Researcher: The target is a peroxiredoxin family protein from the Terrabacteria group.

Target sequence: MQDRLAIVCSKGTLDMAYPPFVLATAAAAMDMECMLFFTFWGLDIINRHKIDSLEISIASNPGMPALAKVAGVVPGGTHMVSTMMKSQFAKSNVMSIREFVGTAKEMGVHMVACQMSMDVMGVKREDLIPEVEDVVGAATFLDFAREAKISLFV

Starting minibinder sequence: GLSPAEREAIHRLLVALFDAGIEVMARNGINIRLDGNDTVDLTGVPPRQQRKVLRFAELALRARRAQ

Modeller: Every structure and outcome here is computed, with each effect judged from a predicted interface and nothing measured in a lab.

Researcher: What happens in the first trial, E6V+K52T?

Modeller: The modelled interface deteriorates sharply, so the starting design remains the template, the best design so far. Binder Glu6, in helix 1, rests against target Asn61 and Met64. Binder Lys52, in helix 2, lies on target Ala28 and Met107 and hydrogen bonds to the Met107 backbone. The variant has no reliable placement. Threonine is probably too short to replace lysine, but the valine could also be responsible.

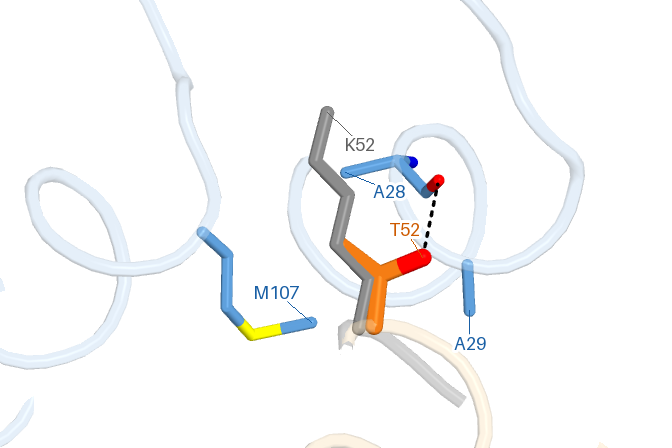
K52T is shown by target Ala28, Ala29 and Met107, with the old side chain gray, the new one orange and target residues blue. Each close-up shows one of several predicted models, with close polar atoms joined by dashes; only those that persist from model to model count as bonds in the text.

Researcher: And L14R+L17F, both in helix 1?

Modeller: That pair is disfavored by the calculation. Arg14 keeps the leucine's contact with target Tyr18 and adds Phe89, while Phe17 keeps target Pro19 and Val22 and adds Leu23. However, the binder shifts, and its Arg55 stops packing against target Thr103. The larger side chains may reach further at the expense of the fit elsewhere.

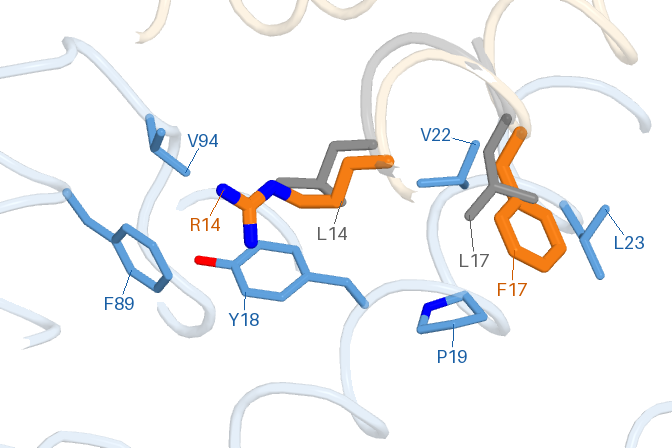
L17F and L14R are shown with target Tyr18, Pro19, Val22, Leu23 and Phe89.

Researcher: How does L17P+F18Y fare?

Modeller: It is a far poorer predicted binder, with no trustworthy pose. In the template, binder Leu17 covers target Pro19 and Val22, and binder Phe18 meets target Val22 and Phe100. Proline tends to break a helix, and tyrosine brings a hydroxyl to a nonpolar patch. Either could explain the loss.

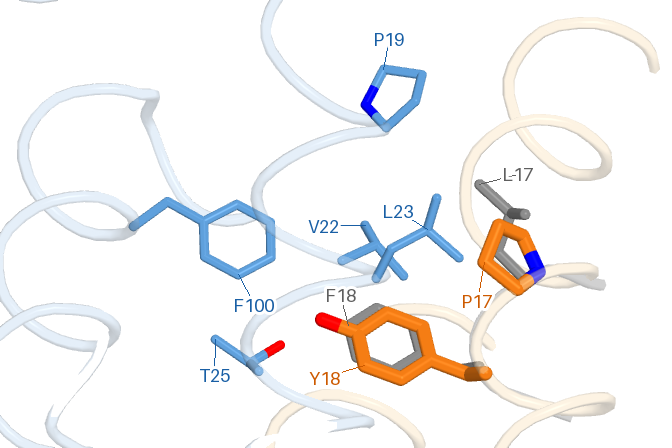
F18Y and L17P are shown with target Pro19, Val22 and Phe100.

Researcher: What about L2Y+H11Y?

Modeller: The prediction is essentially unchanged, and the template stays. In the binder's opening loop, Leu2 touches target Met85, whereas Tyr2 lies against target Leu14 and Ile56 and hydrogen bonds to the Leu54 backbone. In helix 1, His11 only grazes target Val94, while Tyr11 settles against it and Phe89. The new contacts bring no net gain, for reasons they don't reveal.

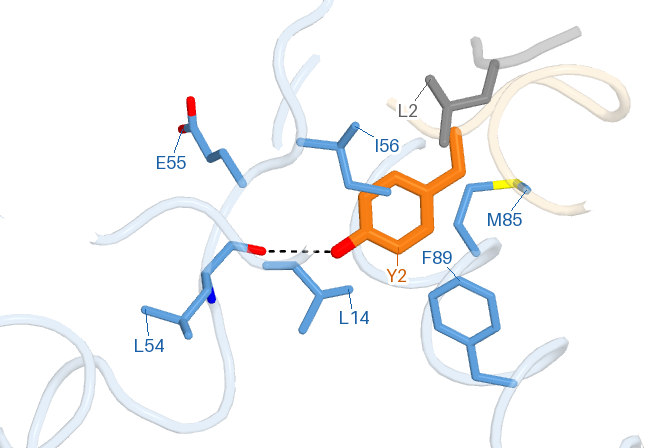
L2Y is shown with target Leu14, Leu54, Ile56 and Met85, the old binder laid onto the new pose.

Researcher: What does G1Q+R55L do?

Modeller: The modelled interface improves, and this becomes the template. Binder residue 1 stays marginal, brushing target Met85 instead of Met64. In helix 2, Arg55 had a hydrogen bond to target Thr103, a salt bridge to Glu106 and packing against Thr103 and Met107. Leu55 simply lies against Glu106 and Met107. The binder shifts, its Lys52 loses the backbone hydrogen bond, and its Arg51 takes over the salt bridge. Leucine plausibly suits the methionine while a neighbor handles the charge, though neither swap appears alone.

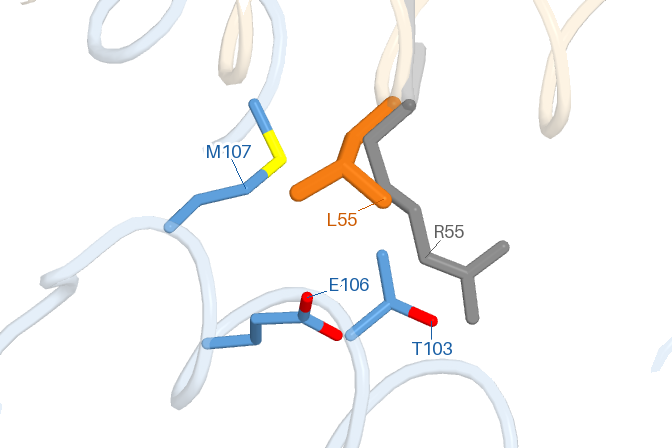
R55L is shown with target Thr103, Glu106 and Met107.

Researcher: How about I10V+R48I+Q49Y?

Modeller: The calculation strongly disfavors it. Shortening Ile10 in helix 1 keeps target Tyr18 but loses Ile56. In helix 2, Ile48 cannot form the arginine's salt bridge to target Asp31, and Tyr49 still touches Asp31 but lacks the glutamine's hydrogen bond to the target's Ala29 backbone. As the pose moves, binder Ile30 gains target Met30 and binder Lys52 leaves target Ala28. Stripping polar partners from around Asp31 is a likely cost.

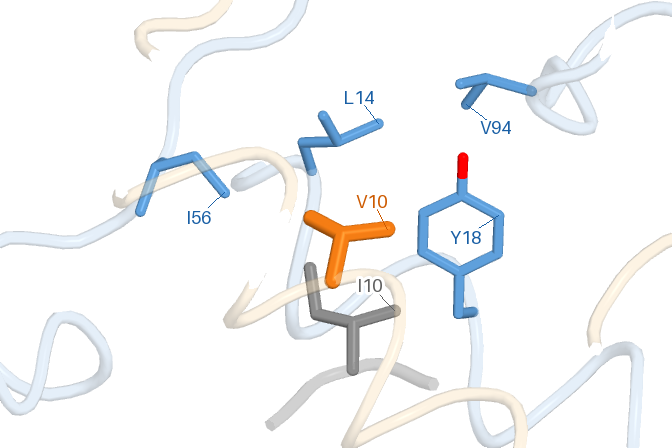
I10V is shown with target Leu14, Tyr18, Ile56 and Val94.

Researcher: And the fairly conservative set L2I+V53L+F56Y?

Modeller: Predicted binding falls steeply, and no dependable pose emerges. In this template, binder Leu2 touches target Leu14, and binder Val53 skims target Ala29. Phe56, in helix 2, lies over target Thr25, Ala26 and Ala29. Such small residues let a ring sit close to the target helix, so an extra hydroxyl or a larger neighbor may not fit.

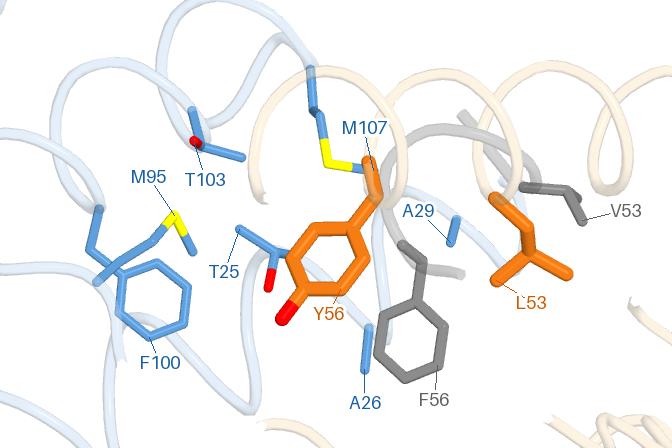
F56Y and V53L are shown with target Thr25, Ala26 and Ala29.

Researcher: What comes of R48A+F56R+R62Y, all in helix 2?

Modeller: This is a much poorer predicted binder, and its position is uncertain. The swaps remove binder Arg48, which pairs with target Asp31, and binder Arg62, which pairs with target Glu99 and leans on Met95. They also put a charge where Phe56 covers a largely nonpolar surface. Any of these could be costly.

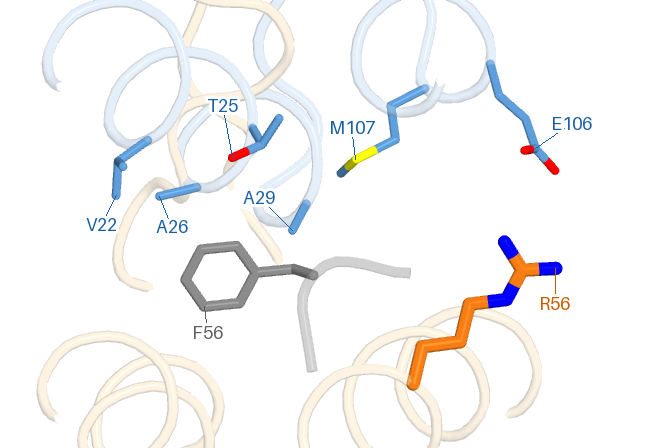
F56R is shown with target Thr25, Ala26 and Ala29, the variant laid onto the earlier design's pose.

Researcher: And E6R+F56L?

Modeller: The modelled interface deteriorates badly, leaving no credible pose. Binder Glu6, which rests on target Ile56 in this template, has its charge reversed. Leucine keeps binder position 56 hydrophobic but lacks the ring's broad face over target Thr25, Ala26 and Ala29. Shape may matter there, although the charge reversal clouds that reading.

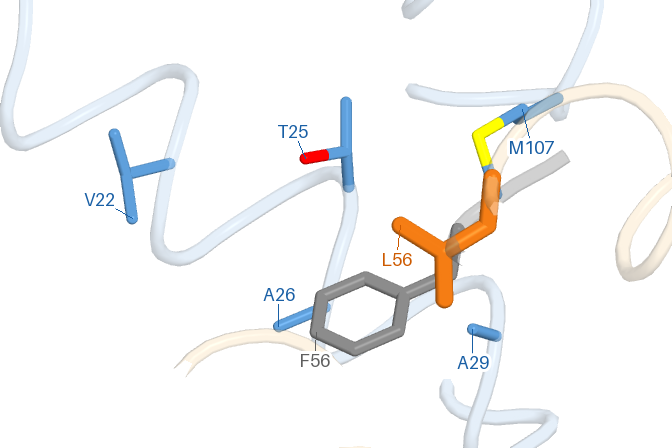
F56L is shown with target Thr25, Ala26 and Ala29.

Researcher: Where does L14N+K52L land?

Modeller: It is heavily disfavored, and the binder cannot be placed with confidence. Binder Leu14, against target Tyr18, becomes smaller and polar. Binder Lys52, along target Ala28 and Met107, becomes branched and uncharged. Both designs lacking that lysine fare badly, which could reflect a need for its long, flexible chain, but each carries another swap.

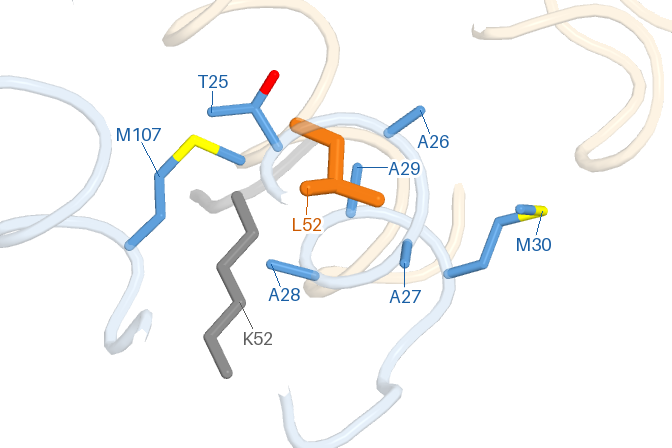
K52L is shown with target Ala28 and Met107, the variant laid onto the earlier design's pose.

Researcher: What about E6R+L14V?

Modeller: Predicted binding is far weaker, again without a reliable pose. The swaps alter binder Glu6 on target Ile56 and binder Leu14 on target Tyr18. Valine is shorter than leucine and less suited to a helix. Still, every design replacing Glu6 has dropped sharply, so the arginine is at least as suspect.

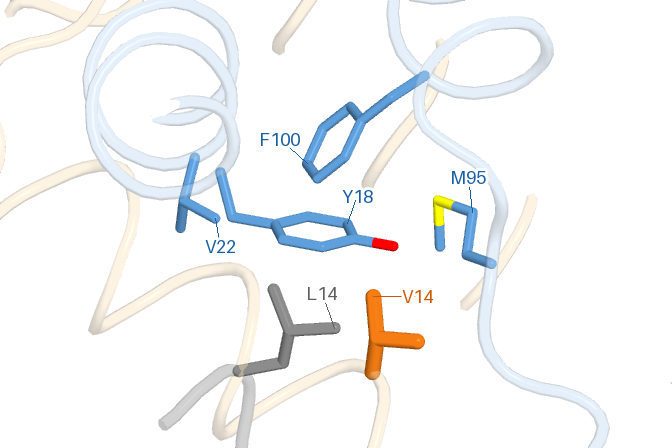
L14V is shown with target Tyr18 and Val22, the variant laid onto the earlier design's pose.

Researcher: And L14N+M25H?

Modeller: The calculation disfavors it by a wide margin and gives no convincing placement. Besides the change facing target Tyr18, binder Met25 in helix 1 gives way to a stiffer, more polar ring where it met target Ala29 and Met30. That nonpolar spot may suit histidine poorly, but this pair can't separate the two effects.

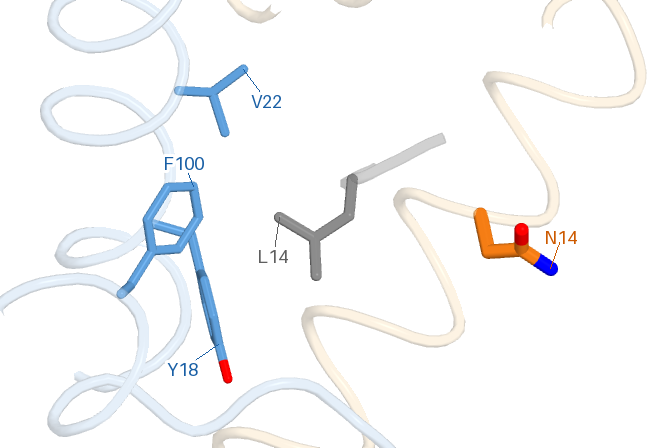
L14N is shown with target Tyr18, Val22 and Phe100, the variant laid onto the earlier design's pose.

Researcher: What does L13Q+G21A give?

Modeller: A better predicted binder, which becomes the template. Both swaps are in helix 1. Leu13 only brushes target Asp15, and Gln13 has no lasting contact. Ala21 grazes target Ala26, as the glycine did. In the adjusted pose, binder Ile30 meets target Met30 and binder Lys52 regains its hydrogen bond to the target's Met107 backbone, while binder Met25 leaves target Ala29. The benefit may be indirect, since alanine steadies a helix better than glycine and glutamine tolerates exposure better than leucine.

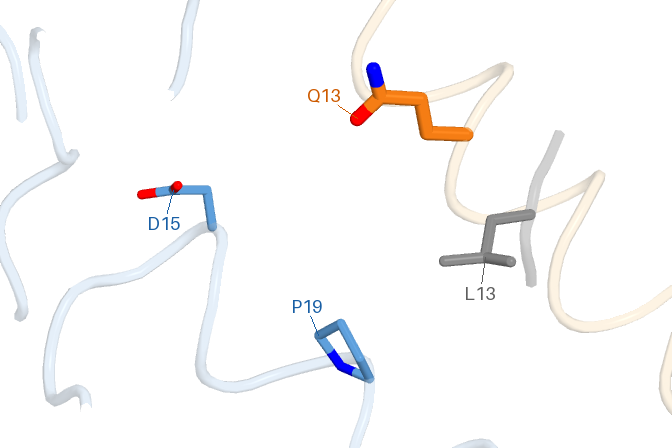
L13Q is shown with target Asp15 and Pro19.

Researcher: How does P4A+H11R+L14N turn out?

Modeller: The modelled interface improves, and all three helix 1 swaps join the template. Binder positions 4 and 11 have no persistent target contact before or after, and Asn14 lies against target Tyr18 as the leucine did. The pose shifts, bringing binder Glu6 back onto target Ile56. These contacts don't show which swap helps.

Researcher: So L14N can be tolerated?

Modeller: In this setting, yes. That casts more suspicion on its earlier partners, K52L and M25H, although the template has also changed since then.

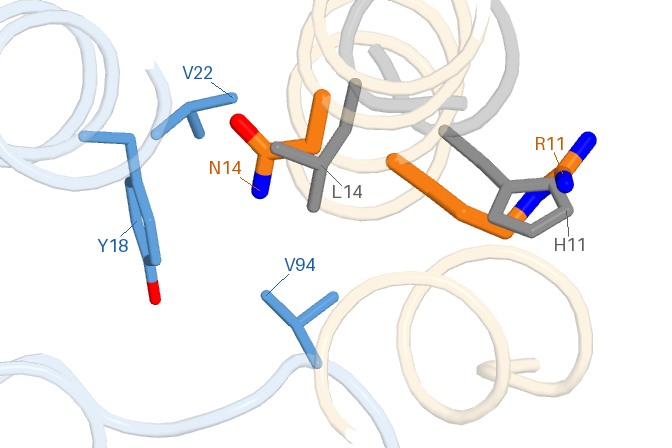
L14N and H11R are shown with target Tyr18, Val22 and Val94.

Researcher: What happens with M25L+Q49R?

Modeller: The pair is disfavored. Binder Leu25 keeps the methionine's contact with target Met30. Binder Arg49 still touches target Asp31, but the glutamine's hydrogen bond to the target's Ala29 backbone is gone. The binder moves, and its Glu6, Ile30 and Val53 come away from target Ile56, Met30 and Ala29, respectively. That hydrogen bond may help hold the pose.

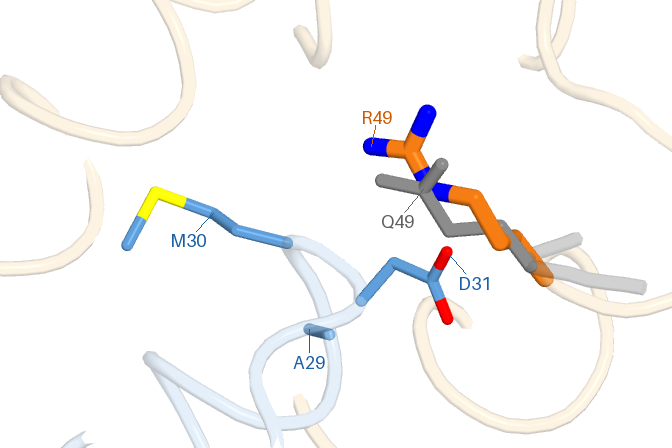
Q49R is shown with target Ala29, Met30 and Asp31.

Researcher: And M25L+Q49R+A57V?

Modeller: Against the template, the modelled interface deteriorates severely. Binder Leu25 and Arg49 keep target Met30 and Asp31, respectively, and both touch target Ala29, but the hydrogen bond is still missing. Binder Asn28 replaces Ile30 against target Met30. A57V is the only difference from the previous trial, so it appears to deepen the loss. Neither alanine nor valine there holds a target contact, so the branched side chain may disturb helix 2 or the binder's own packing.

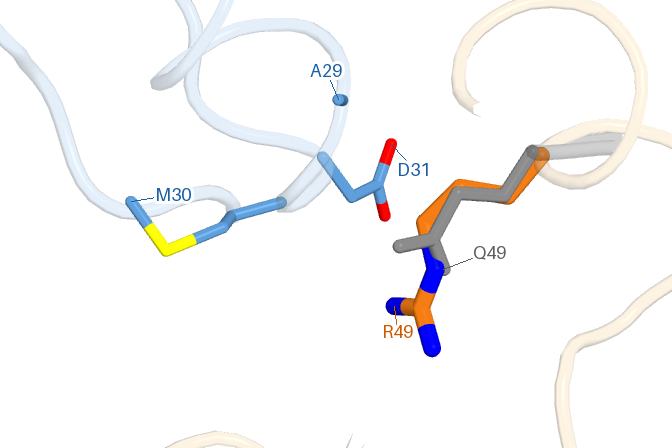
Q49R is shown near target Ala29, Met30 and Asp31.

Researcher: What about E23R+Q49R?

Modeller: It is a poorer predicted binder. Binder position 23, in helix 1, stays clear of the target with either charge. Arg49 again touches target Asp31 without the backbone hydrogen bond, and binder Val53 slips off target Ala29. Since the decline recurs with Met25 intact, Q49R is the likeliest common cause.

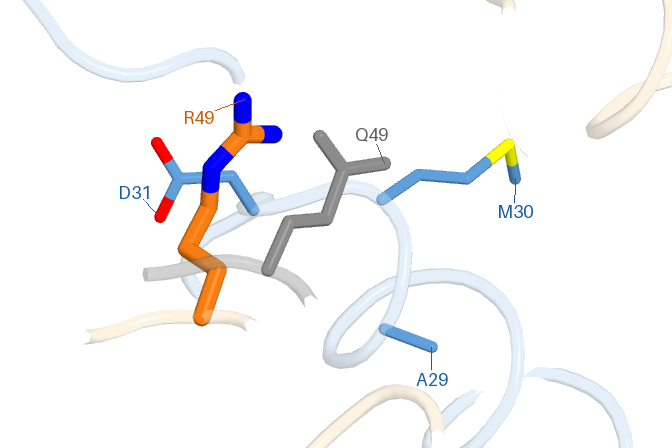
Q49R is drawn with target Ala29, Met30 and Asp31.

Researcher: And M25L+Q49R+L61Q?

Modeller: The calculation disfavors it, so the template stands. Binder Leu25 keeps target Met30, and position 61 in helix 2 makes no steady target contact as leucine or glutamine. In this shifted pose, binder Arg49 does form a salt bridge with target Asp31. Even that apparently cannot make up for losing the glutamine's hydrogen bond to the target's Ala29 backbone.

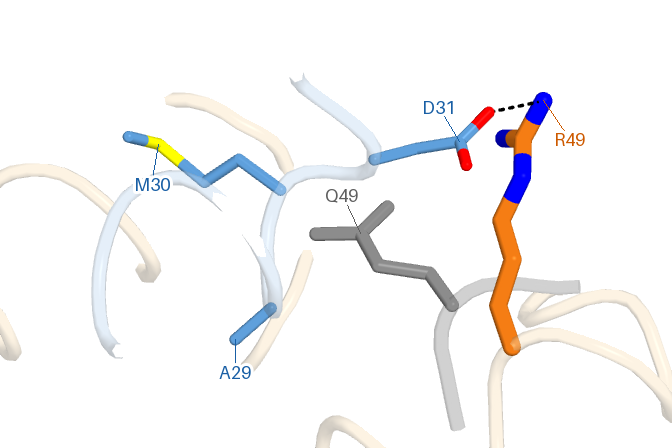
Q49R is shown beside target Ala29, Met30 and Asp31.

Researcher: Which design is best overall?

Modeller: The one carrying G1Q+P4A+H11R+L13Q+L14N+G21A+R55L. It is a far better predicted binder than the start, and its interface is modelled with confidence.

Its sequence: QLSAAEREAIRRQNVALFDAAIEVMARNGINIRLDGNDTVDLTGVPPRQQRKVLLFAELALRARRAQ

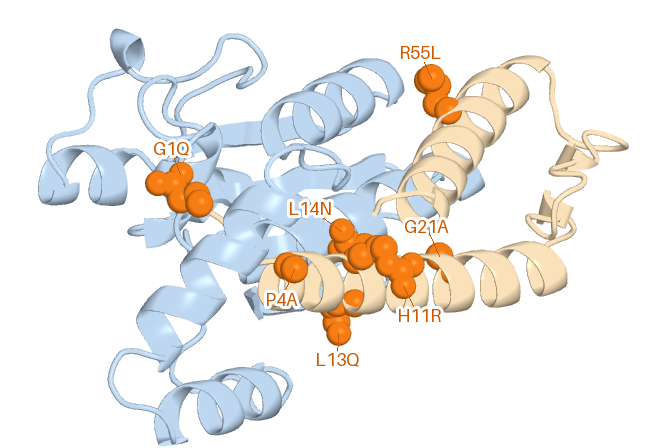
The whole final complex is shown with the target pale blue, the binder pale orange and side chains that differ from the start as orange spheres.

Researcher: What does this target want from a binder?

Modeller: The predictions favor hydrophobic side chains along the target helix from Tyr18 to Met30. Binder Leu17 and Phe18 flank target Val22, while binder Val24, Met25 and Ile30 gather around target Met30. Binder Phe56 lays its ring over target Thr25, Ala26 and Ala29, and binder Leu59 reaches target Thr25, Met95, Phe100 and Thr103. Binder Lys52 and Leu55 cover target Met107, and binder Leu2, Glu6 and Ile10 meet target Ile56.

Around that core, they favor arginines at binder positions 48, 51 and 62, paired with target Asp31, Glu106 and Glu99, and glutamine at binder position 49 for the target's Ala29 backbone. Binder position 14 can be polar, and swaps with little direct contact may still help, perhaps by steadying helix 1.

They argue against replacing binder Glu6, Gln49, Lys52 or Phe56, putting proline within helix 1, or placing valine at binder position 57. Most of those warnings rest on combined swaps, so blame for any one residue is tentative. Extra contacts alone don't ensure a better predicted binder.